# Antibody substitutions against a molybdopterin synthase sulfur carrier subunit

The starting design is an antibody Fv seated against a helix of the molybdopterin synthase sulfur carrier subunit from Herpetosiphon. Every structure and binding outcome here comes from computation, not experiment.

Target: MIISIRLFAGLREALNQSSLNLDVAETATVGTALAQLAELHPKLPLTGLAYAINRQYVTLEATLQPNDELALIPPVSGG

Starting design: VH: EVTLKESGPALVKPTQTLTLTCTFSGFSLSTFLVGVGWIRQPPGKALEWLANIYYDDAKLYNPSLKNRLTISKDTSKNQVVLTMTNMDPVDTATYYCARRGGAEPGVWGQGTMVTVSS VL: DIQMTQSPSSLSASVGDRVTITCLASEDISYGLAWYQQKPGKAPKLLIYAASSLESGVPSRFSGSGSGTDYTLTISSLQPEDFATYYCQQYQYIPWTFGGGTKVEIK

Structure prediction before any mutation:
């Protein structure tokens, strides 16, 4: 199934993109989607993020549905 | 150092079930975002992706082979097991396991040749 | 399934030559493309991921470019150890699929 990924801050800068599509397993969780994203971008810093599905905060165990929008929200830091 | 090694039978008869074990070291499947996958290459032909398993026990299968494949892991033994049912001579290939995701992508085992014949 | 059409299927070149190999995807794969080098009897070795990112330890004479459906691997100055078969792979959409390969031979 296809979901969209929203990228913010350092992730957006690392990929020079604000969003991308990801083809995930039909029973994928947020954690599964991150592992598949790491296949596409092995050096991407994917630790310590907050997650939201369709603008609602979720955990790694949350299940994804087709066409969901998964936001990857890095921690806010000064500077 | 990250290493992976495939083990299993070199010869399988048609209709039998193939079981392959990938034993690895230098990383753990309990590590966030890490996975192990299986890929095969028939002699003189292109590579074909078979299946992946990830740290959270999520599994991905090539849809054309989904009904014949099962992938599982034993994190405490640093092993991943692939089974493939109803083997046929067209399944003759070198089978590779490879590390997926995480900090060291692109590490493959040396491969194991599996011949399917009567 | 996304078909990856790789060209040429083989080429002959001399040490020092610039070599270009192309891969055409049947659909837009949005930079989800890797290049592998394989020598006889050996597992493939990752060279390039995400279309243009060089894997650790791979010499800078290897470069990747392209977008959408059209992607290219370039070896700027061919070395003796570069004679091998090269494969592209898309990993944007399941199932992940490989090109047919390009054999680079000594002229």
């Amino acid at each position: 199934m296809i979901i969209s990924i929203r990228l913010f801050a350092g992730l957006r800068e690392a990929l020079n993109q604000s969003s991308l599509n990801l083809d995930v397993a039909e029973t994928a969780t947020v954690g599964t989607a991150l592992a598949q994203l790491a296949e596409l971008h092995p050096k991407l810093p994917l630790t310590g993020l907050a997650y939201a599905i369709n603008r609602q905060y979720v955990t790694l165990e949350a299940t994804l549905q087709p066409n969901d929008e998964l936001a990857l929200i890095p921690p806010v830091s000064g500077g | 150092e990250v290493t992976l090694k495939e083990s299993g039978p070199a010869l399988v008869k048609p209709t039998q079930t193939l079981t392959l074990t990938c034993t690895f070291s230098g990383f753990s499947l309990s590590t966030f975002l890490v996975g192990v996958g299986w890929i095969r290459q028939p002699p003189g032909k292109a590579l074909e992706w078979l299946a992946n398993i990830y740290y959270d026990d999520a599994k991905l299968y090539n849809p054309s082979l989904k009904n014949r494949l099962t992938i599982s892991k034993d994190t405490s033994k640093n092993q991943v097991v692939l089974t493939m049912t109803n083997m046929d001579p067209v399944d003759t290939a070198t089978y590779y396991c490879a590390r997926r995701g995480g900090a060291e992508p692109g590490v493959w085992g040396q491969g194991t040749m599996v011949t399917v014949s009567s | 399934d996304i078909q990856m059409t790789q060209s040429p299927s083989s080429l002959s070149a001399s040490v020092g030559d610039r070599v270009t190999i192309t891969c055409l995807a049947s659909e837009d794969i949005s930079y989800g493309l890797a290049w592998y080098q394989q020598k006889p009897g050996k597992a493939p070795k990752l060279l390039i991921y995400a279309a243009s990112s060089l894997e650790s330890g791979v010499p800078s004479r290897f470069s990747g470019s392209g977008s959408g459906t059209d992607y290219t691997l370039t070896i700027s100055s061919l070395q003796p150890e570069d004679f091998a078969t090269y494969y592209c792979q898309q990993y944007q959409y399941i199932p992940w699929t490989f090109g047919g390969g390009t054999k680079v031979e000594i002229k």

HC and LC mark the binder's heavy and light chains, each numbered sequentially.

HC Leu33, Tyr54 and Tyr55 lie along the helix, and target Glu39 is surrounded by HC Tyr54, HC Arg100, LC Tyr91 and LC Trp96. Nearby, HC Pro105 meets target Pro42 in a loop, while CDR-L3 reaches the target's strands at Ile2, Asn21 and Asp23.

## HC L33Y

Problem: What happens when tyrosine replaces HC Leu33 in CDR-H1?

Solution: The candidate underperforms the starting design in silico. Tyrosine keeps leucine's packing and hydrogen-bonds to the target Leu46 backbone, but HC Phe32 loses target Thr47. The larger ring may disturb its neighbour.

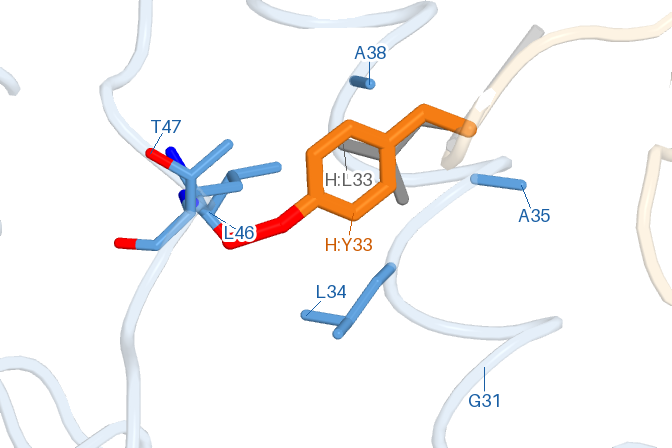
HC L33Y near target Leu34, Ala35 and Leu46, with the old side chain gray, the new one orange and target residues blue. Dashes in these pictures mark polar contacts in a single prediction; the description keeps to bonds found in a majority of the models.

## HC R100N

Problem: How does asparagine fare in place of HC Arg100 in CDR-H3?

Solution: It is predicted to weaken binding greatly. Arginine rested against target Glu39, and the candidate cannot be placed reliably. Losing positive charge beside that carboxylate is a plausible cause.

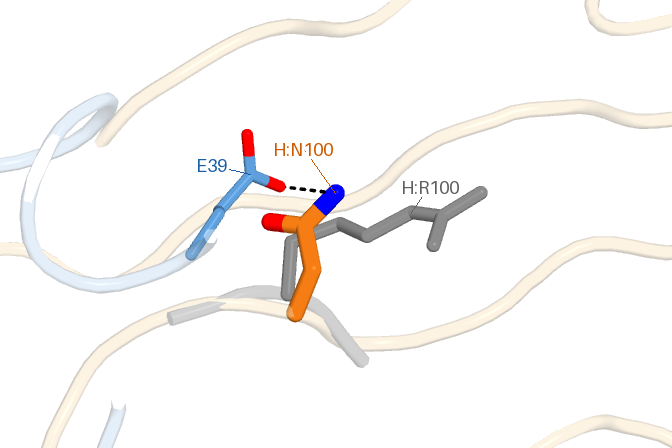
HC R100N beside target Glu39.

## HC Y54W + LC G32A

Problem: What follows from enlarging both HC Tyr54 in CDR-H2 and LC Gly32 in CDR-L1?

Solution: The pair underperforms badly in silico, with no dependable pose. The tyrosine hydrogen-bonded to target Glu39, and the glycine grazed target Leu40. Either the lost hydroxyl or added bulk could be responsible.

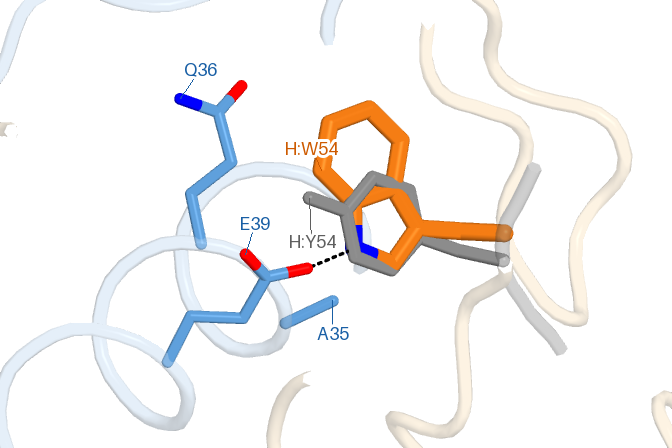
HC Y54W with target Ala35, Gln36 and Glu39.

## HC R100E

Problem: What does reversing the charge of HC Arg100 do?

Solution: Predicted binding weakens sharply, and the pose is uncertain. Glutamate would put a negative charge where arginine met target Glu39, suggesting repulsion.

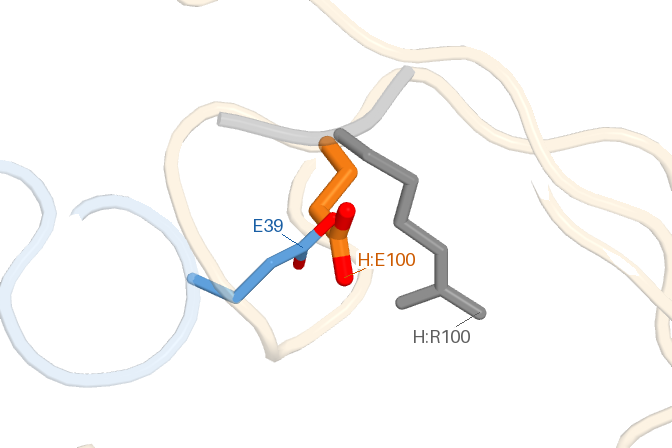
HC R100E laid onto the earlier pose, beside target Glu39.

## HC G101R + LC Q92D

Problem: How do arginine at HC 101 in CDR-H3 and aspartate at LC 92 in CDR-L3 perform?

Solution: They underperform by a wide margin in silico. The glycine lay close to target Ala38 and Glu39, and the glutamine hydrogen-bonded to the target Asn21 backbone. No trustworthy pose emerges, and neither substitution can be singled out.

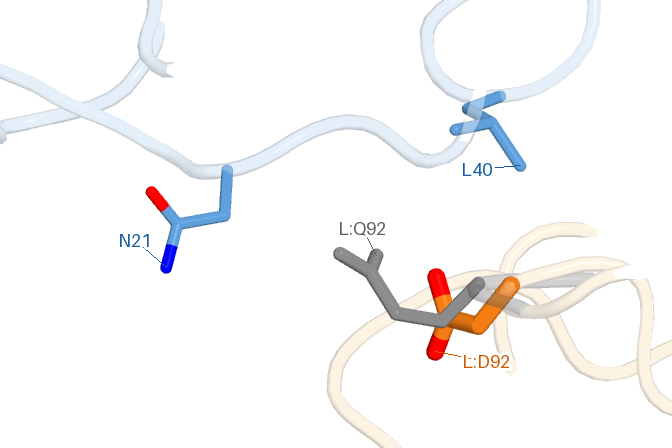
LC Q92D with target Asn21 and Leu40.

## HC L33I + HC G102K

Problem: What if HC Leu33 becomes isoleucine and HC Gly102, in CDR-H3, becomes lysine?

Solution: The pair is predicted to weaken binding. Isoleucine, which branches nearer the backbone, keeps target Leu34 and Ala35 but loses Ala38 and Leu46. Lysine only brushes target Pro42, which HC Pro105 no longer covers.

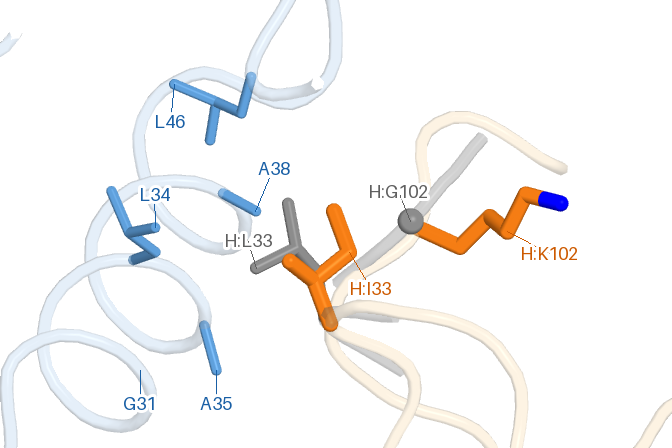
HC L33I + HC G102K with target Leu34, Ala35, Ala38 and Leu46.

## HC A103V

Problem: What is the effect of valine for HC Ala103 in CDR-H3?

Solution: Predicted binding is essentially unchanged, so the starting design remains the running best. Both residues merely skim target Pro42. HC Arg100 and Pro105 lose packing, at no evident cost.

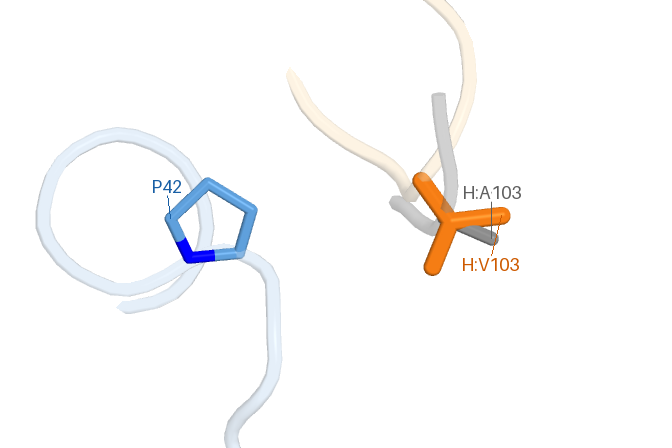
HC A103V near target Pro42.

## HC L33G + LC Q92D

Problem: How does glycine at HC 33 fare alongside aspartate at LC 92?

Solution: This candidate underperforms in silico. It removes the leucine lying against the target helix and the glutamine bonded to target Asn21. The new pose is too doubtful to show which loss matters.

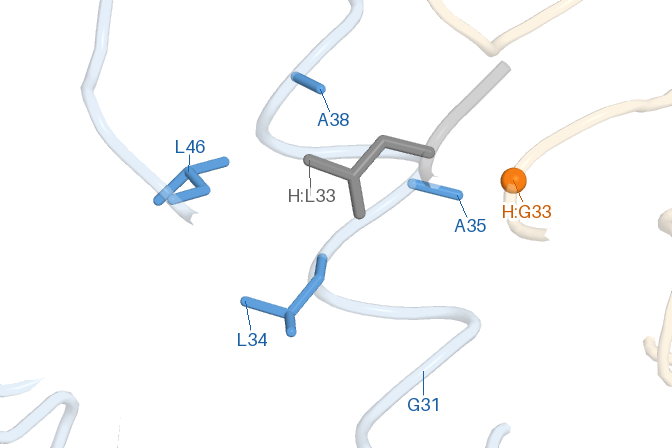
HC L33G with target Leu34, Ala35, Ala38 and Leu46.

## HC P105R

Problem: What happens when arginine replaces HC Pro105 in CDR-H3?

Solution: It is predicted to strengthen binding and joins the running best. Arginine preserves contact with target Pro42 and adds a hydrogen bond to the Glu39 backbone, which proline cannot donate and which probably explains the gain. LC Gln92 trades its bond to target Asn21 for packing against Leu40.

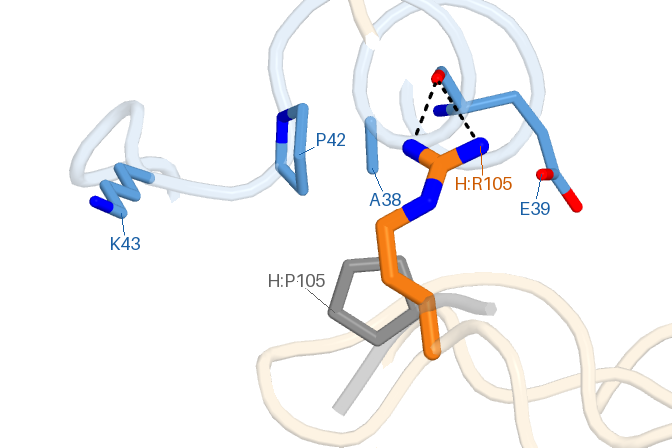
HC P105R with target Ala38, Glu39, Pro42 and Lys43.

## HC G35R

Problem: How does arginine fare in place of HC Gly35 in CDR-H1?

Solution: The candidate outperforms the running best in silico and replaces it. Glycine made no consistent contact, whereas arginine forms a salt bridge with target Glu39. That pairing apparently outweighs the loss of HC Tyr54's hydrogen bond to the same glutamate and some CDR-H1 packing.

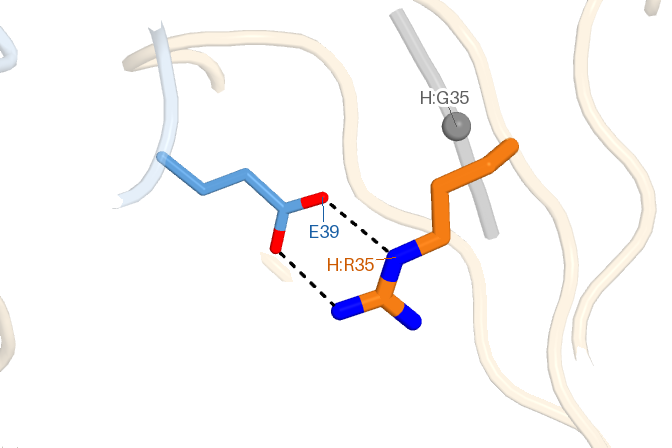
HC G35R beside target Glu39.

## HC L33G + LC Y91I

Problem: What comes of glycine at HC 33 together with isoleucine for LC Tyr91 in CDR-L3?

Solution: Predicted binding strengthens, and both are carried forward. Glycine gives up leucine's helix packing, while isoleucine keeps target Glu39 and Leu40 but loses tyrosine's backbone hydrogen bond. The benefit may be indirect: HC Phe32 gains target Gly31 and Leu60, and HC Arg100 forms a salt bridge with target Glu39.

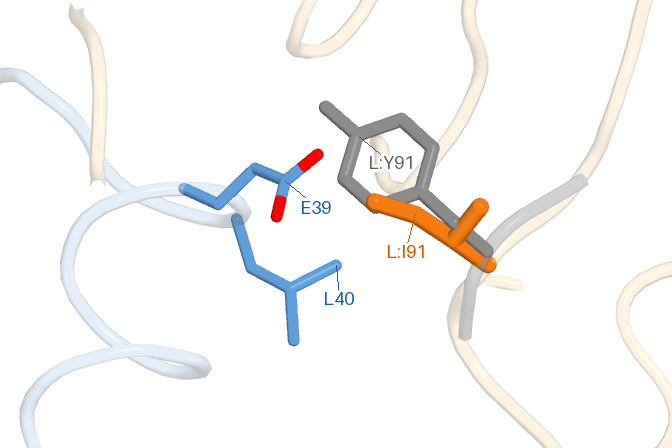
LC Y91I with target Glu39 and Leu40.

## HC R35K

Problem: What does exchanging HC Arg35 for lysine do?

Solution: It is predicted to weaken binding greatly. The salt bridge to target Glu39 survives, though HC Arg100 loses its packing there. Arginine's broad guanidinium group may fit better, but the contacts hardly explain so large a drop.

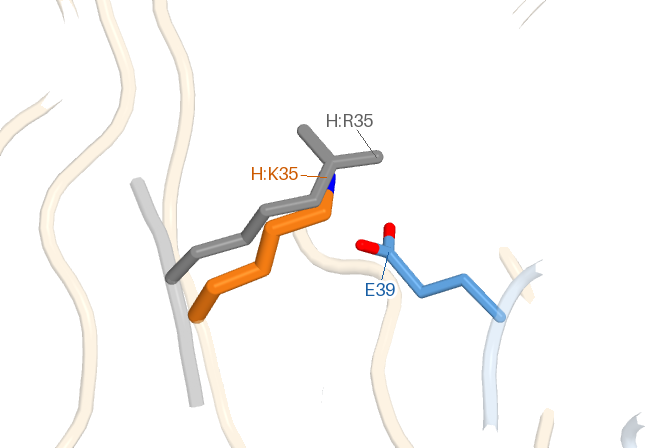
HC R35K beside target Glu39.

## HC A58L

Problem: How does leucine perform in place of HC Ala58 in CDR-H2?

Solution: It underperforms severely in silico. Alanine sat against target Thr32, whereas leucine meets target Pro42 and Lys43 in a different pose. The original site may lack room for it.

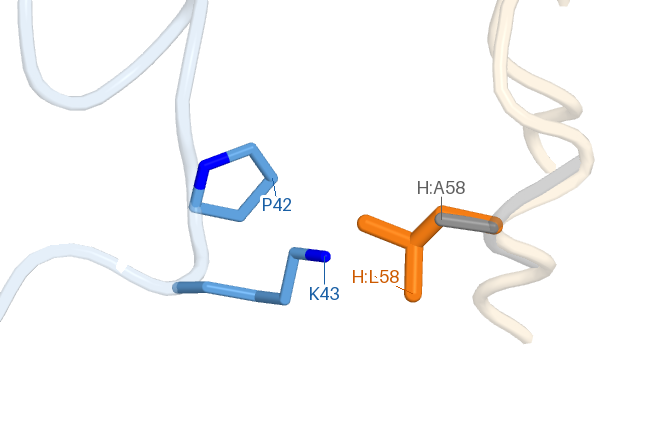
HC A58L near target Pro42 and Lys43, with the old binder laid onto the new pose.

## HC R100S

Problem: What if HC Arg100 becomes serine?

Solution: The candidate roughly ties the running best in silico and is not kept. A hydrogen bond to target Glu39 replaces arginine's salt bridge and packing. HC Arg35 and Arg105 may now supply enough positive charge, although serine might simply suit this site better than asparagine or glutamate.

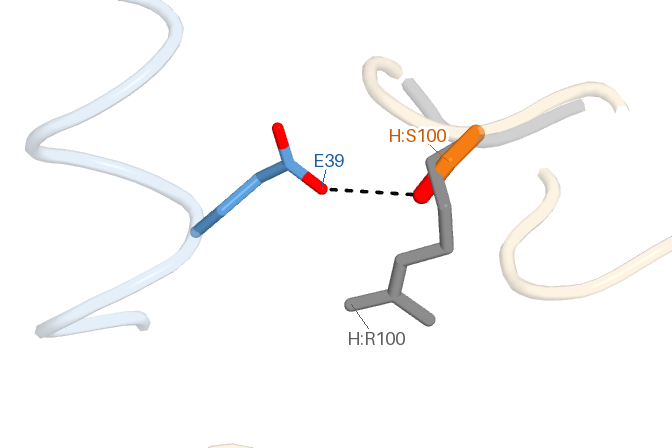
HC R100S beside target Glu39.

## HC F32Y

Problem: What follows from adding a hydroxyl to HC Phe32 in CDR-H1?

Solution: Modelled binding weakens sharply, leaving no reliable pose. Phenylalanine nestled against target Gly31, Leu34 and Leu60, a nonpolar patch that probably accommodates a hydroxyl poorly.

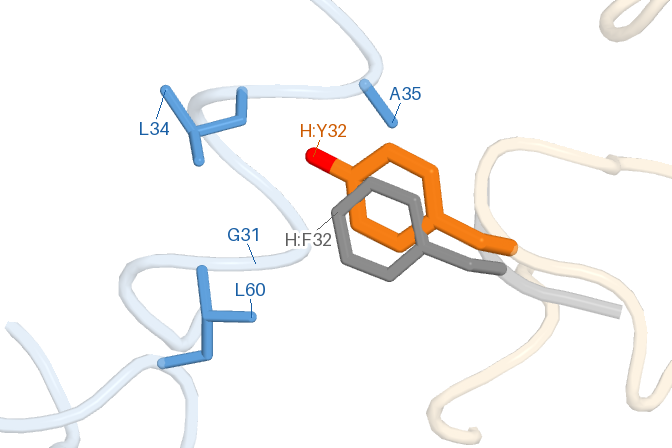
HC F32Y laid onto the earlier pose, with target Gly31, Leu34, Ala35 and Leu60.

## HC L60S + LC I91Y

Problem: How does serine for HC Leu60 in CDR-H2 fare with tyrosine restored at LC 91?

Solution: The pair outperforms the running best in silico and is kept. Serine still touches target Ala25, and tyrosine regains its hydrogen bond to the target Glu39 backbone. HC Lys59 also gains a backbone-to-backbone hydrogen bond with target Glu26. Either substitution, or both, could supply the improvement.

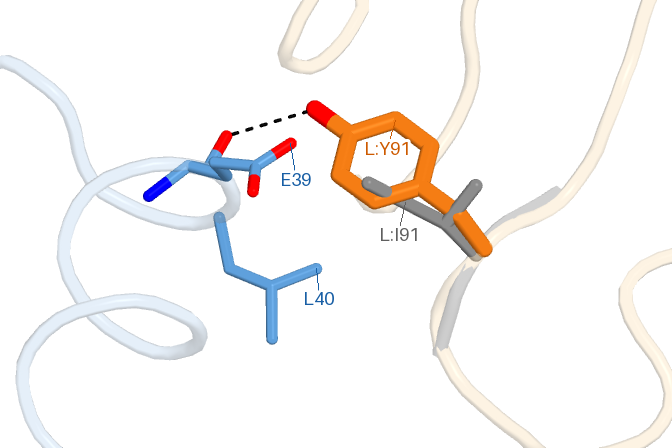
LC I91Y with target Glu39 and Leu40.

## What this target wants

The overall best design carries HC L33G + HC G35R + HC L60S + HC P105R and far outperforms the start in silico, with a confidently modelled interface.

Final design: VH: EVTLKESGPALVKPTQTLTLTCTFSGFSLSTFGVRVGWIRQPPGKALEWLANIYYDDAKSYNPSLKNRLTISKDTSKNQVVLTMTNMDPVDTATYYCARRGGAERGVWGQGTMVTVSS VL: DIQMTQSPSSLSASVGDRVTITCLASEDISYGLAWYQQKPGKAPKLLIYAASSLESGVPSRFSGSGSGTDYTLTISSLQPEDFATYYCQQYQYIPWTFGGGTKVEIK

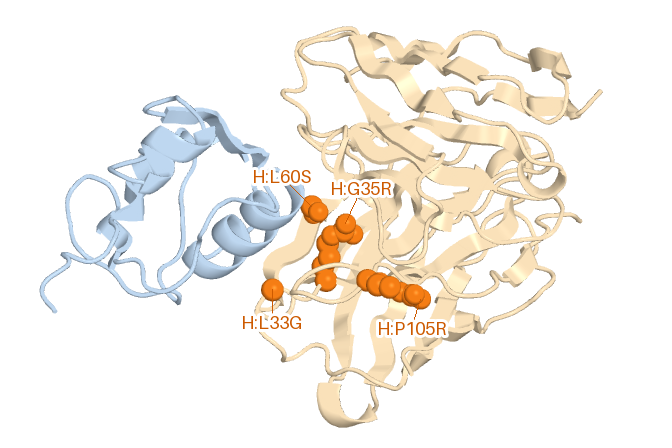
The final complex, with the target pale blue, the binder pale orange and side chains that differ from the start as orange spheres.

The predictions favor surrounding target Glu39 with positive charge and hydrogen-bond donors, especially arginine at HC 35. Arginine at HC 105 helps when introduced, though it is not among the final design's steady contacts. With both present, HC 100 accepts arginine or serine.

Around that centre, they favor phenylalanine at HC 32 on the nonpolar patch and a small residue at HC 58 against target Thr32. The best design also keeps HC Tyr54 and LC Tyr91 on the helix, with LC Tyr93 and Ile94 at target Asp23. Glycine at HC 33 and serine at HC 60 are supported only in combinations.

The predictions argue against lysine at HC 35, tyrosine at HC 32 and bulk at HC 58, and, in the starting background, against tyrosine at HC 33 and asparagine or glutamate at HC 100.